# Side-chain swaps in a minibinder for the chi subunit of DNA polymerase III

The starting design was an 86-residue minibinder that sat against its target, the chi subunit of DNA polymerase III from Pseudomonadota, mainly through its second and third helices.

Target sequence: MARVQFYHNAENPLALACELAARAYASGRRVAVRVPGPAAARELDQLLWSFEPLLFVPHVMADAPLAARTPVVIGDAARTTRWPHAELLFNLADDIPPDFERFRMLVEIVGQSEAMKIPARARWAHYKQRELPLQAFDAVRREAL

Starting binder: MTVDELIEEFSKSESLEAEDQVTALGLARFVRKYLEGKINNGRKIFSYRIAKLKSIRNIYKDDKEVSELLSDLIKIVEKVRDKKKN

Early in binder helix 2, E19 hydrogen-bonded to target Y25, while V22 nestled among target P58, H59, V60, L66 and T70. Further along, binder L27 and F30 rested against target W49, with L27 also reaching target F56. Helix 3 covered the target's loop from P53 to F56. All structures and binding outcomes here were computed by prediction, and none was measured.

## Trial 1: L27I and Y48Q

Swapping in L27I and Y48Q gave a poorer predicted binder, and the starting design remained the current lead. Binder L27 had lain against target W49 and F56, and binder Y48 against target P53 and L54. The variant could not be placed reliably on the target, and the two swaps' effects could not be separated.

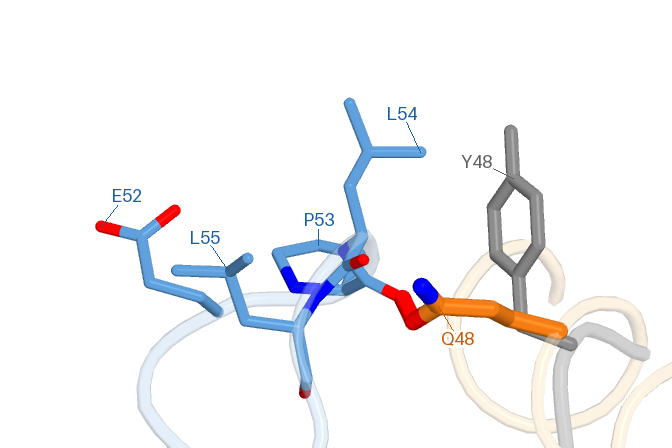
Y48Q near target E52, P53, L54 and L55, with the old side chain in gray, the new one in orange and target residues in blue. Throughout, dashed lines are the polar contacts of just the one model drawn; the discussion ignores those that don't recur across predictions.

## Trial 2: K33L and I59K

With K33L and I59K, computed binding went up sharply, and the variant became the current lead. Binder K33 had formed a salt bridge with target D45, whereas leucine lay against target Q46 and W49. Binder position 59 made no lasting target contact in either form. Elsewhere, binder I39 and N41 engaged target S50, while binder E19 lost its hydrogen bond to target Y25. A nonpolar side chain plausibly suited the surface beside the tryptophan, but neither swap was tested alone.

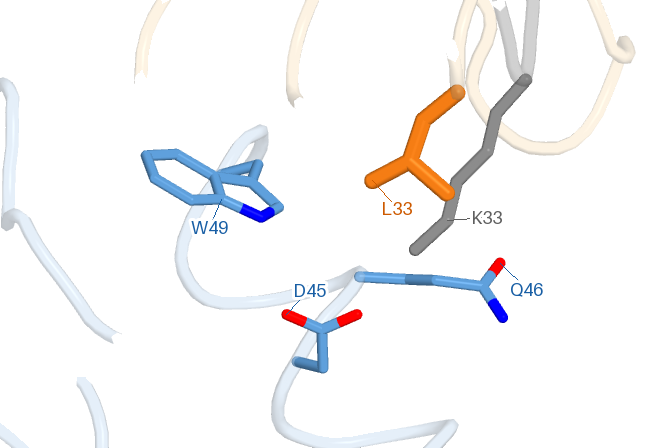
K33L beside target D45, Q46 and W49.

## Trial 3: Q21F

Q21F was expected to reduce affinity and was dropped. Both glutamine and phenylalanine touched target L66, so the ring found no new partner, and binder K44 lost contact with target P53 and L54. These changes offered no clear explanation.

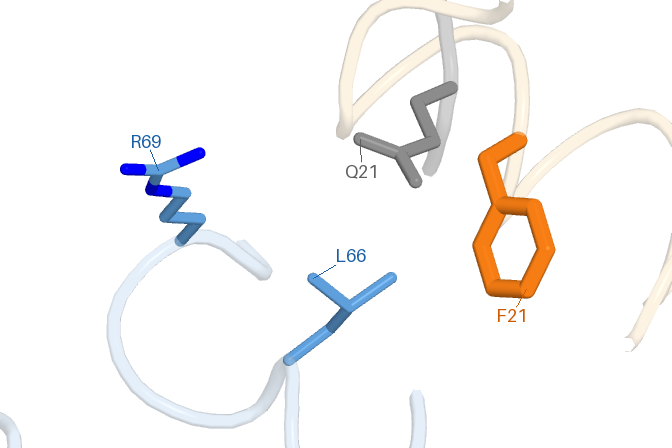
Q21F with target L66 and R69.

## Trial 4: L27M and Y48W

The pair L27M and Y48W made a much poorer predicted binder and was discarded. Methionine retained the leucine's contact with target F56. Tryptophan stayed on target L54 but traded target L55 for F56, which binder K52 no longer reached. Packing around that phenylalanine may have suffered, through either swap or both.

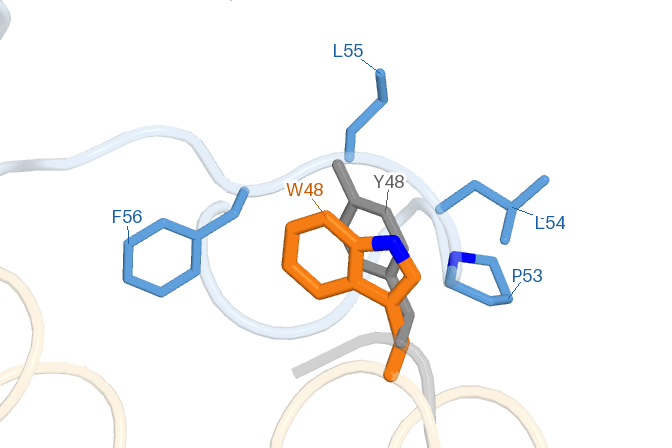
Y48W against target P53, L54, L55 and F56.

## Trial 5: G26V

Computed binding fell steeply with G26V, so glycine stayed. It had only grazed target W49 and F56, while valine pressed against both and against target P58. New polar contacts formed elsewhere, but binder V22 lost target L66, and binder I39 and N41 lost target S50. The added bulk probably shifted a helix that needed to lie close to the target.

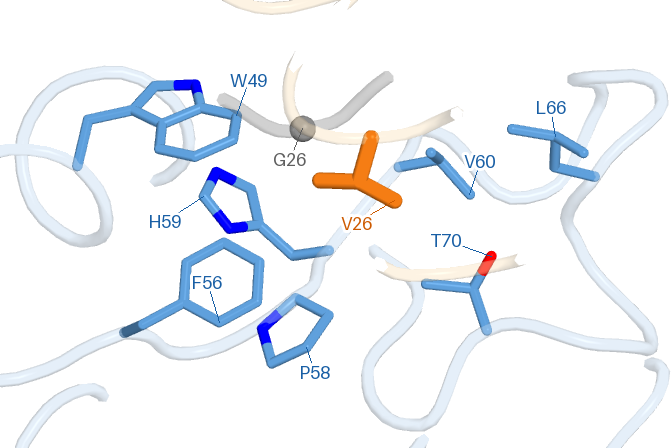
G26V among target residues including W49, F56 and P58.

## Trial 6: L25I

L25I left predicted binding essentially unchanged and was not adopted. Leucine and isoleucine both just brushed target L66, consistent with a peripheral position. A new hydrogen bond from binder Q21 to target R69 brought no evident benefit.

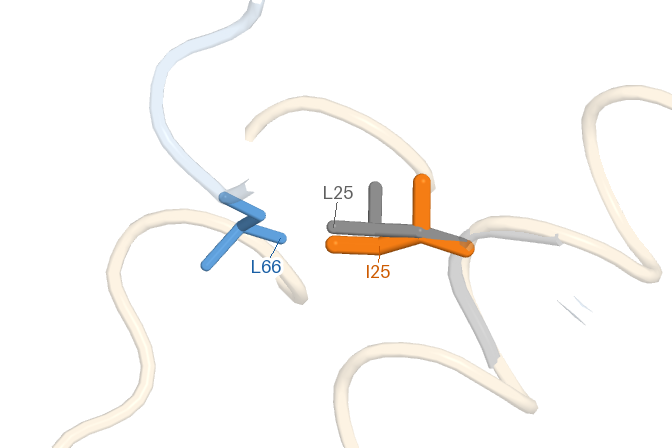
L25I near target L66.

## Trial 7: R49H

R49H produced a better predicted binder, which became the current lead. Binder R49 had hydrogen-bonded to the backbone of target W49 and L55. Histidine kept the bond to W49, along with the contact with target F56. Binder E19 regained its hydrogen bond to target Y25 and settled against target P58 and P71, although binder T23, L33 and I39 gave up contacts. The compact ring may have let the binder seat more favorably.

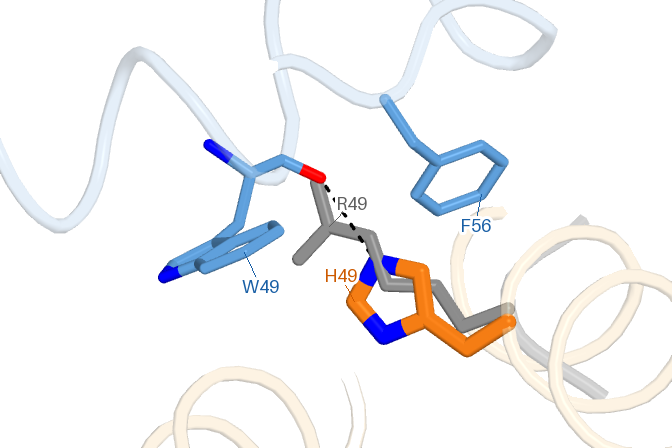
R49H with target W49 and F56, the old binder superimposed on the new pose.

## Trial 8: E19N and Y48E

Together, E19N and Y48E were expected to reduce affinity greatly, and neither was kept. The shorter asparagine retained target P58 but lost target P71 and the hydrogen bond to target Y25. Glutamate at binder position 48 touched target P53 but no longer covered L54, and binder I45 slipped off target P53. Either the lost bond or the lost nonpolar cover could have been responsible.

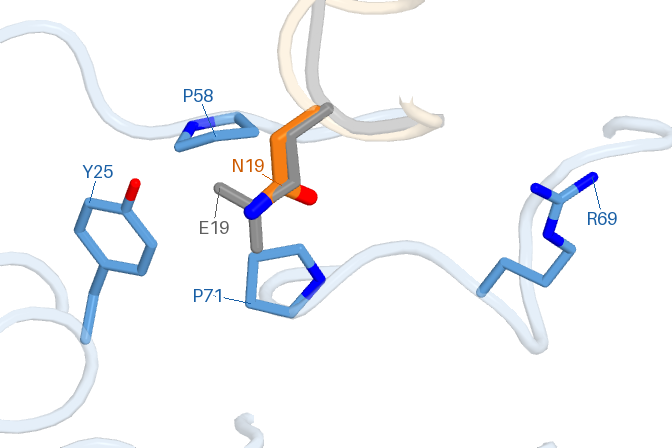
E19N near target Y25, P58, R69 and P71.

## Trial 9: N41K

Computed binding held about level with N41K, and the current lead stood. This binder loop residue went from skimming target S50 to resting against it. The fuller contact with a small polar side chain apparently added little.

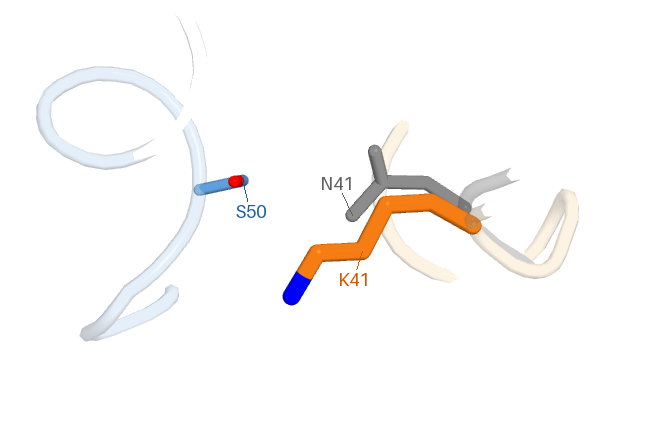
N41K next to target S50.

## Trial 10: G26R

G26R was a far poorer predicted binder and was set aside. Glycine had made only glancing contact with target W49, and with arginine no dependable binding arrangement emerged. As with valine, the likely cause was a lack of room between helix 2 and the target.

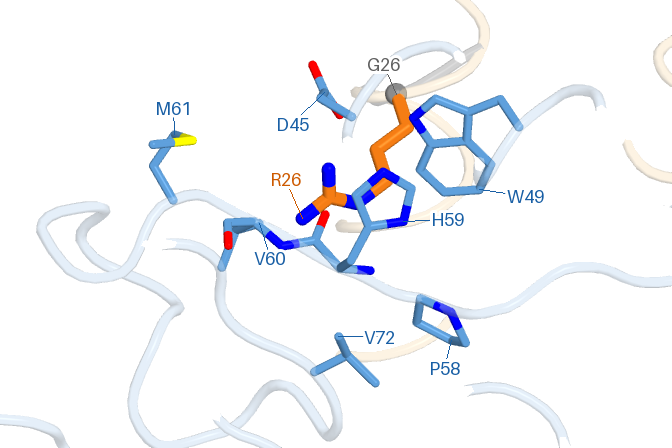
G26R near target residues including W49, P58 and V60, with the variant overlaid on the earlier design's pose.

## Trial 11: E19L

E19L sent computed binding down substantially, so glutamate was retained. Leucine preserved the contacts with target P58 and P71 but lost target Y25, whose hydroxyl it could not hydrogen-bond to. Covering the prolines was apparently not enough in this pose.

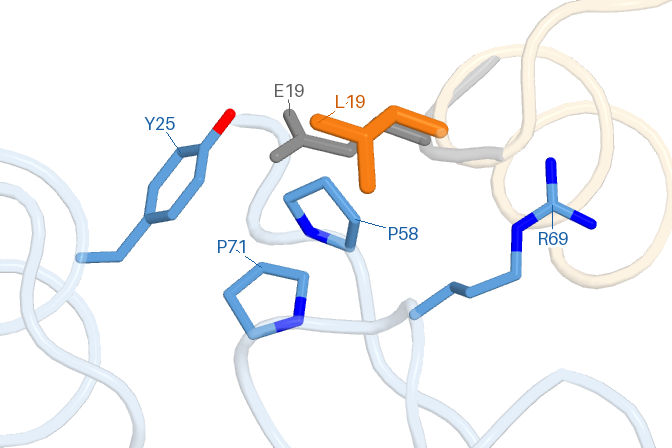
E19L with target Y25, P58, R69 and P71.

## Trial 12: I45Y

A large drop in affinity was predicted for I45Y, which was not carried forward. Isoleucine had spanned target S50 and P53, whereas tyrosine touched only S50. The long, flat ring may have fitted the start of this target loop less well than a compact branched chain.

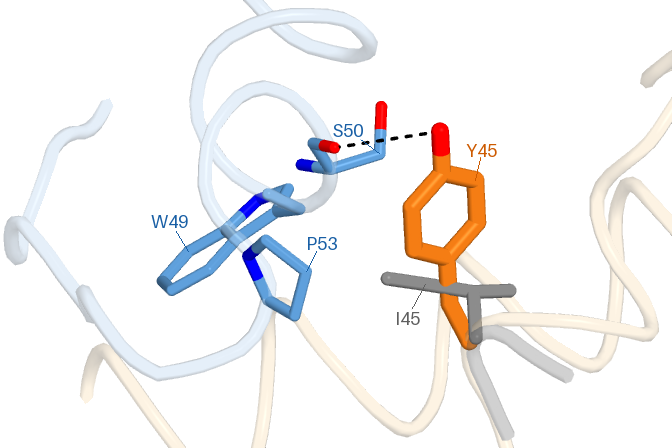
I45Y beside target W49, S50 and P53.

## Trial 13: L27M

On its own, L27M gave a much poorer predicted binder, leaving the current lead in place. Leucine had bridged target W49 and F56, but methionine reached only F56. Leucine's branched end probably fitted the two rings better. This swap could therefore have accounted for the decline in trial 4, leaving the effect of Y48W unresolved.

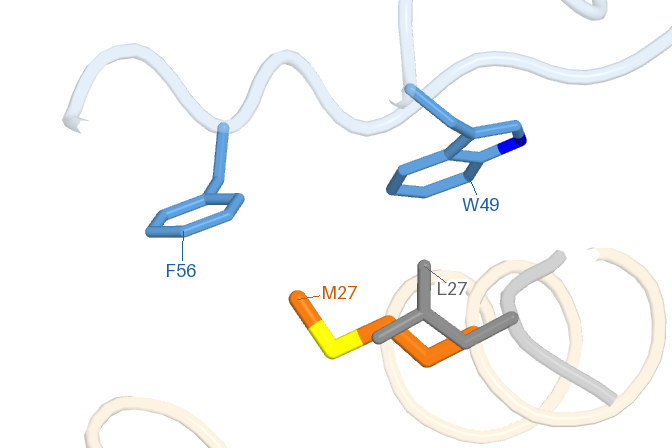
L27M with target W49 and F56.

## Trial 14: Y34E

Y34E was expected to enhance affinity, and this variant became the current lead. Neither tyrosine nor glutamate made persistent contact with the target, and binder I45 and Y48 both lost target P53. The contacts did not explain the gain, which may have been indirect.

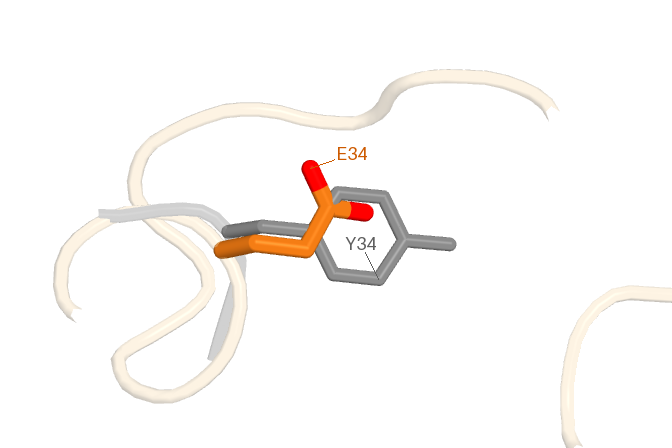
Y34E, with no target residue close enough to be drawn.

## Trial 15: A18L and L27I

Computed binding went down markedly with A18L and L27I, and both were dropped. Leucine at binder position 18 kept target R69 and added L66, while binder Q21 and V22 lost that same L66 and binder E19 lost target P71. Isoleucine at position 27 held target F56 but not W49, as methionine had. Crowding near target L66 and a poorer fit against the aromatic rings were both plausible causes.

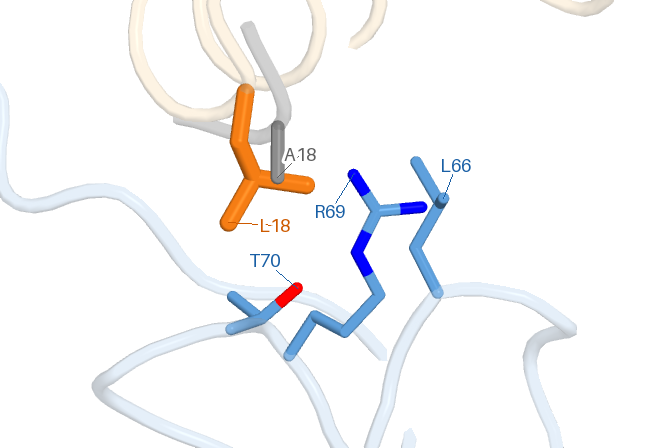
A18L near target L66, R69 and T70.

## Trial 16: L27W

L27W was predicted to reduce affinity severely, so leucine remained. The variant had no trustworthy placement on the target. Tryptophan was probably too large for the space leucine occupied against target W49 and F56. With the methionine and isoleucine variants, this suggested that shape mattered here beyond hydrophobicity alone.

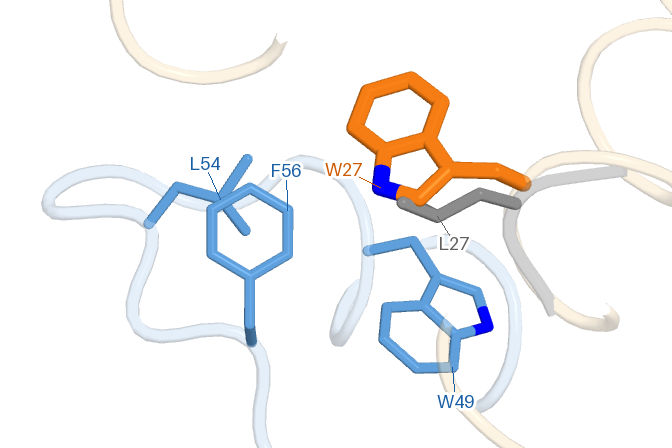
L27W near target W49, L54 and F56, with the variant overlaid on the earlier design's pose.

## Trial 17: E19R

E19R yielded a considerably poorer predicted binder and was not kept. Arginine lay against target P58 and P71 but did not engage target Y25, and binder Y48 regained target P53 without making up the loss. Asparagine, leucine and arginine had all lost the tyrosine hydrogen bond, suggesting that glutamate's reach and accepting carboxylate mattered together.

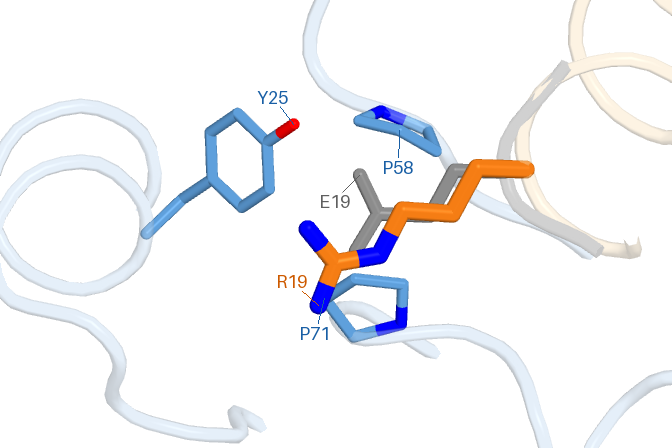
E19R with target Y25, P58 and P71.

## Trial 18: V22L

With V22L, computed binding dropped heavily, and the current lead was retained. Valine had fitted among target P58, H59, V60, L66 and T70, whereas the leucine variant could not be positioned with confidence. One extra carbon and a different branch point were probably more than this snug pocket could accept.

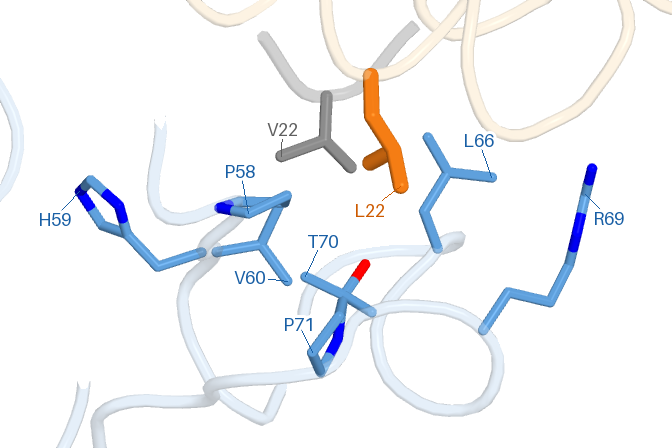
V22L among target residues including P58, H59, V60, L66 and T70.

## Trial 19: L33F

L33F made a far poorer predicted binder and was discarded. Leucine had rested against target Q46, which phenylalanine only grazed, while binder Y48 recovered target P53. The rigid ring may have been unable to settle there, though so small a contact change explained the large decline only in part.

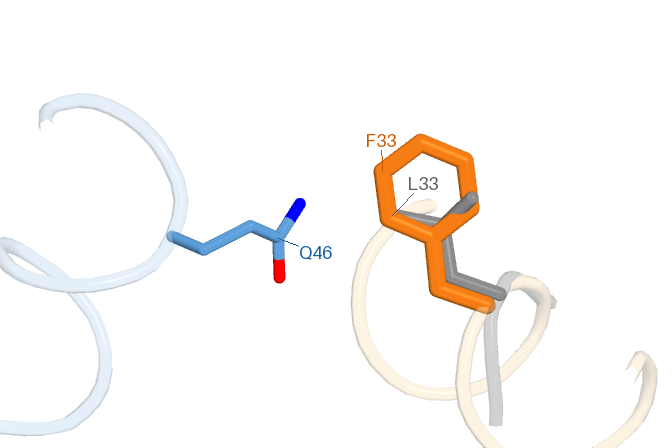
L33F beside target Q46.

## The final design

The best design was the lead from trial 14, carrying K33L, I59K, R49H and Y34E. It was a far better predicted binder than the starting design, and its interface was modelled with confidence.

Final binder: MTVDELIEEFSKSESLEAEDQVTALGLARFVRLELEGKINNGRKIFSYHIAKLKSIRNKYKDDKEVSELLSDLIKIVEKVRDKKKN

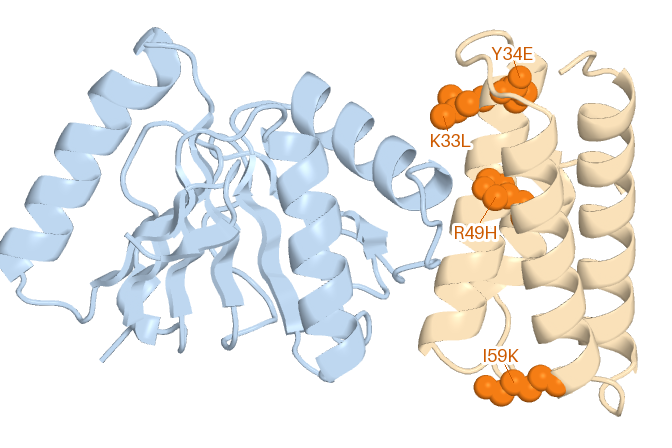
The whole final complex, with the target in pale blue, the binder in pale orange and side chains that differ from the start as orange spheres.

## What the target wants from a binder

The predictions favored a closely fitted helix 2. That meant valine at binder position 22 for the pocket around target P58, V60 and L66, glycine at 26 to leave clearance, and leucine at 27 to span target W49 and F56. Glutamate was preferred at 19, where it hydrogen-bonded to target Y25. Leucine at 33, against target Q46, did better than phenylalanine, though its advantage over lysine was never separated from I59K. Binder F30 also covered target Q46, W49 and S50 but was not varied.

On helix 3, the predictions favored compact isoleucine at 45 and histidine at 49, which bonded to the backbone of target W49 and touched target F56. Binder Y48 covered target L54, but it was only changed alongside other swaps, so its importance remained uncertain. Away from the interface, glutamate was favored over tyrosine at 34, and binder positions 25 and 41 tolerated the swaps tried.

The changes to avoid were added bulk at binder positions 22, 26, 27, 33 and 45, phenylalanine at 21, reshaping of L27 and replacement of E19. Across these predictions, side chains that matched the available space did better than those offering more hydrophobic surface.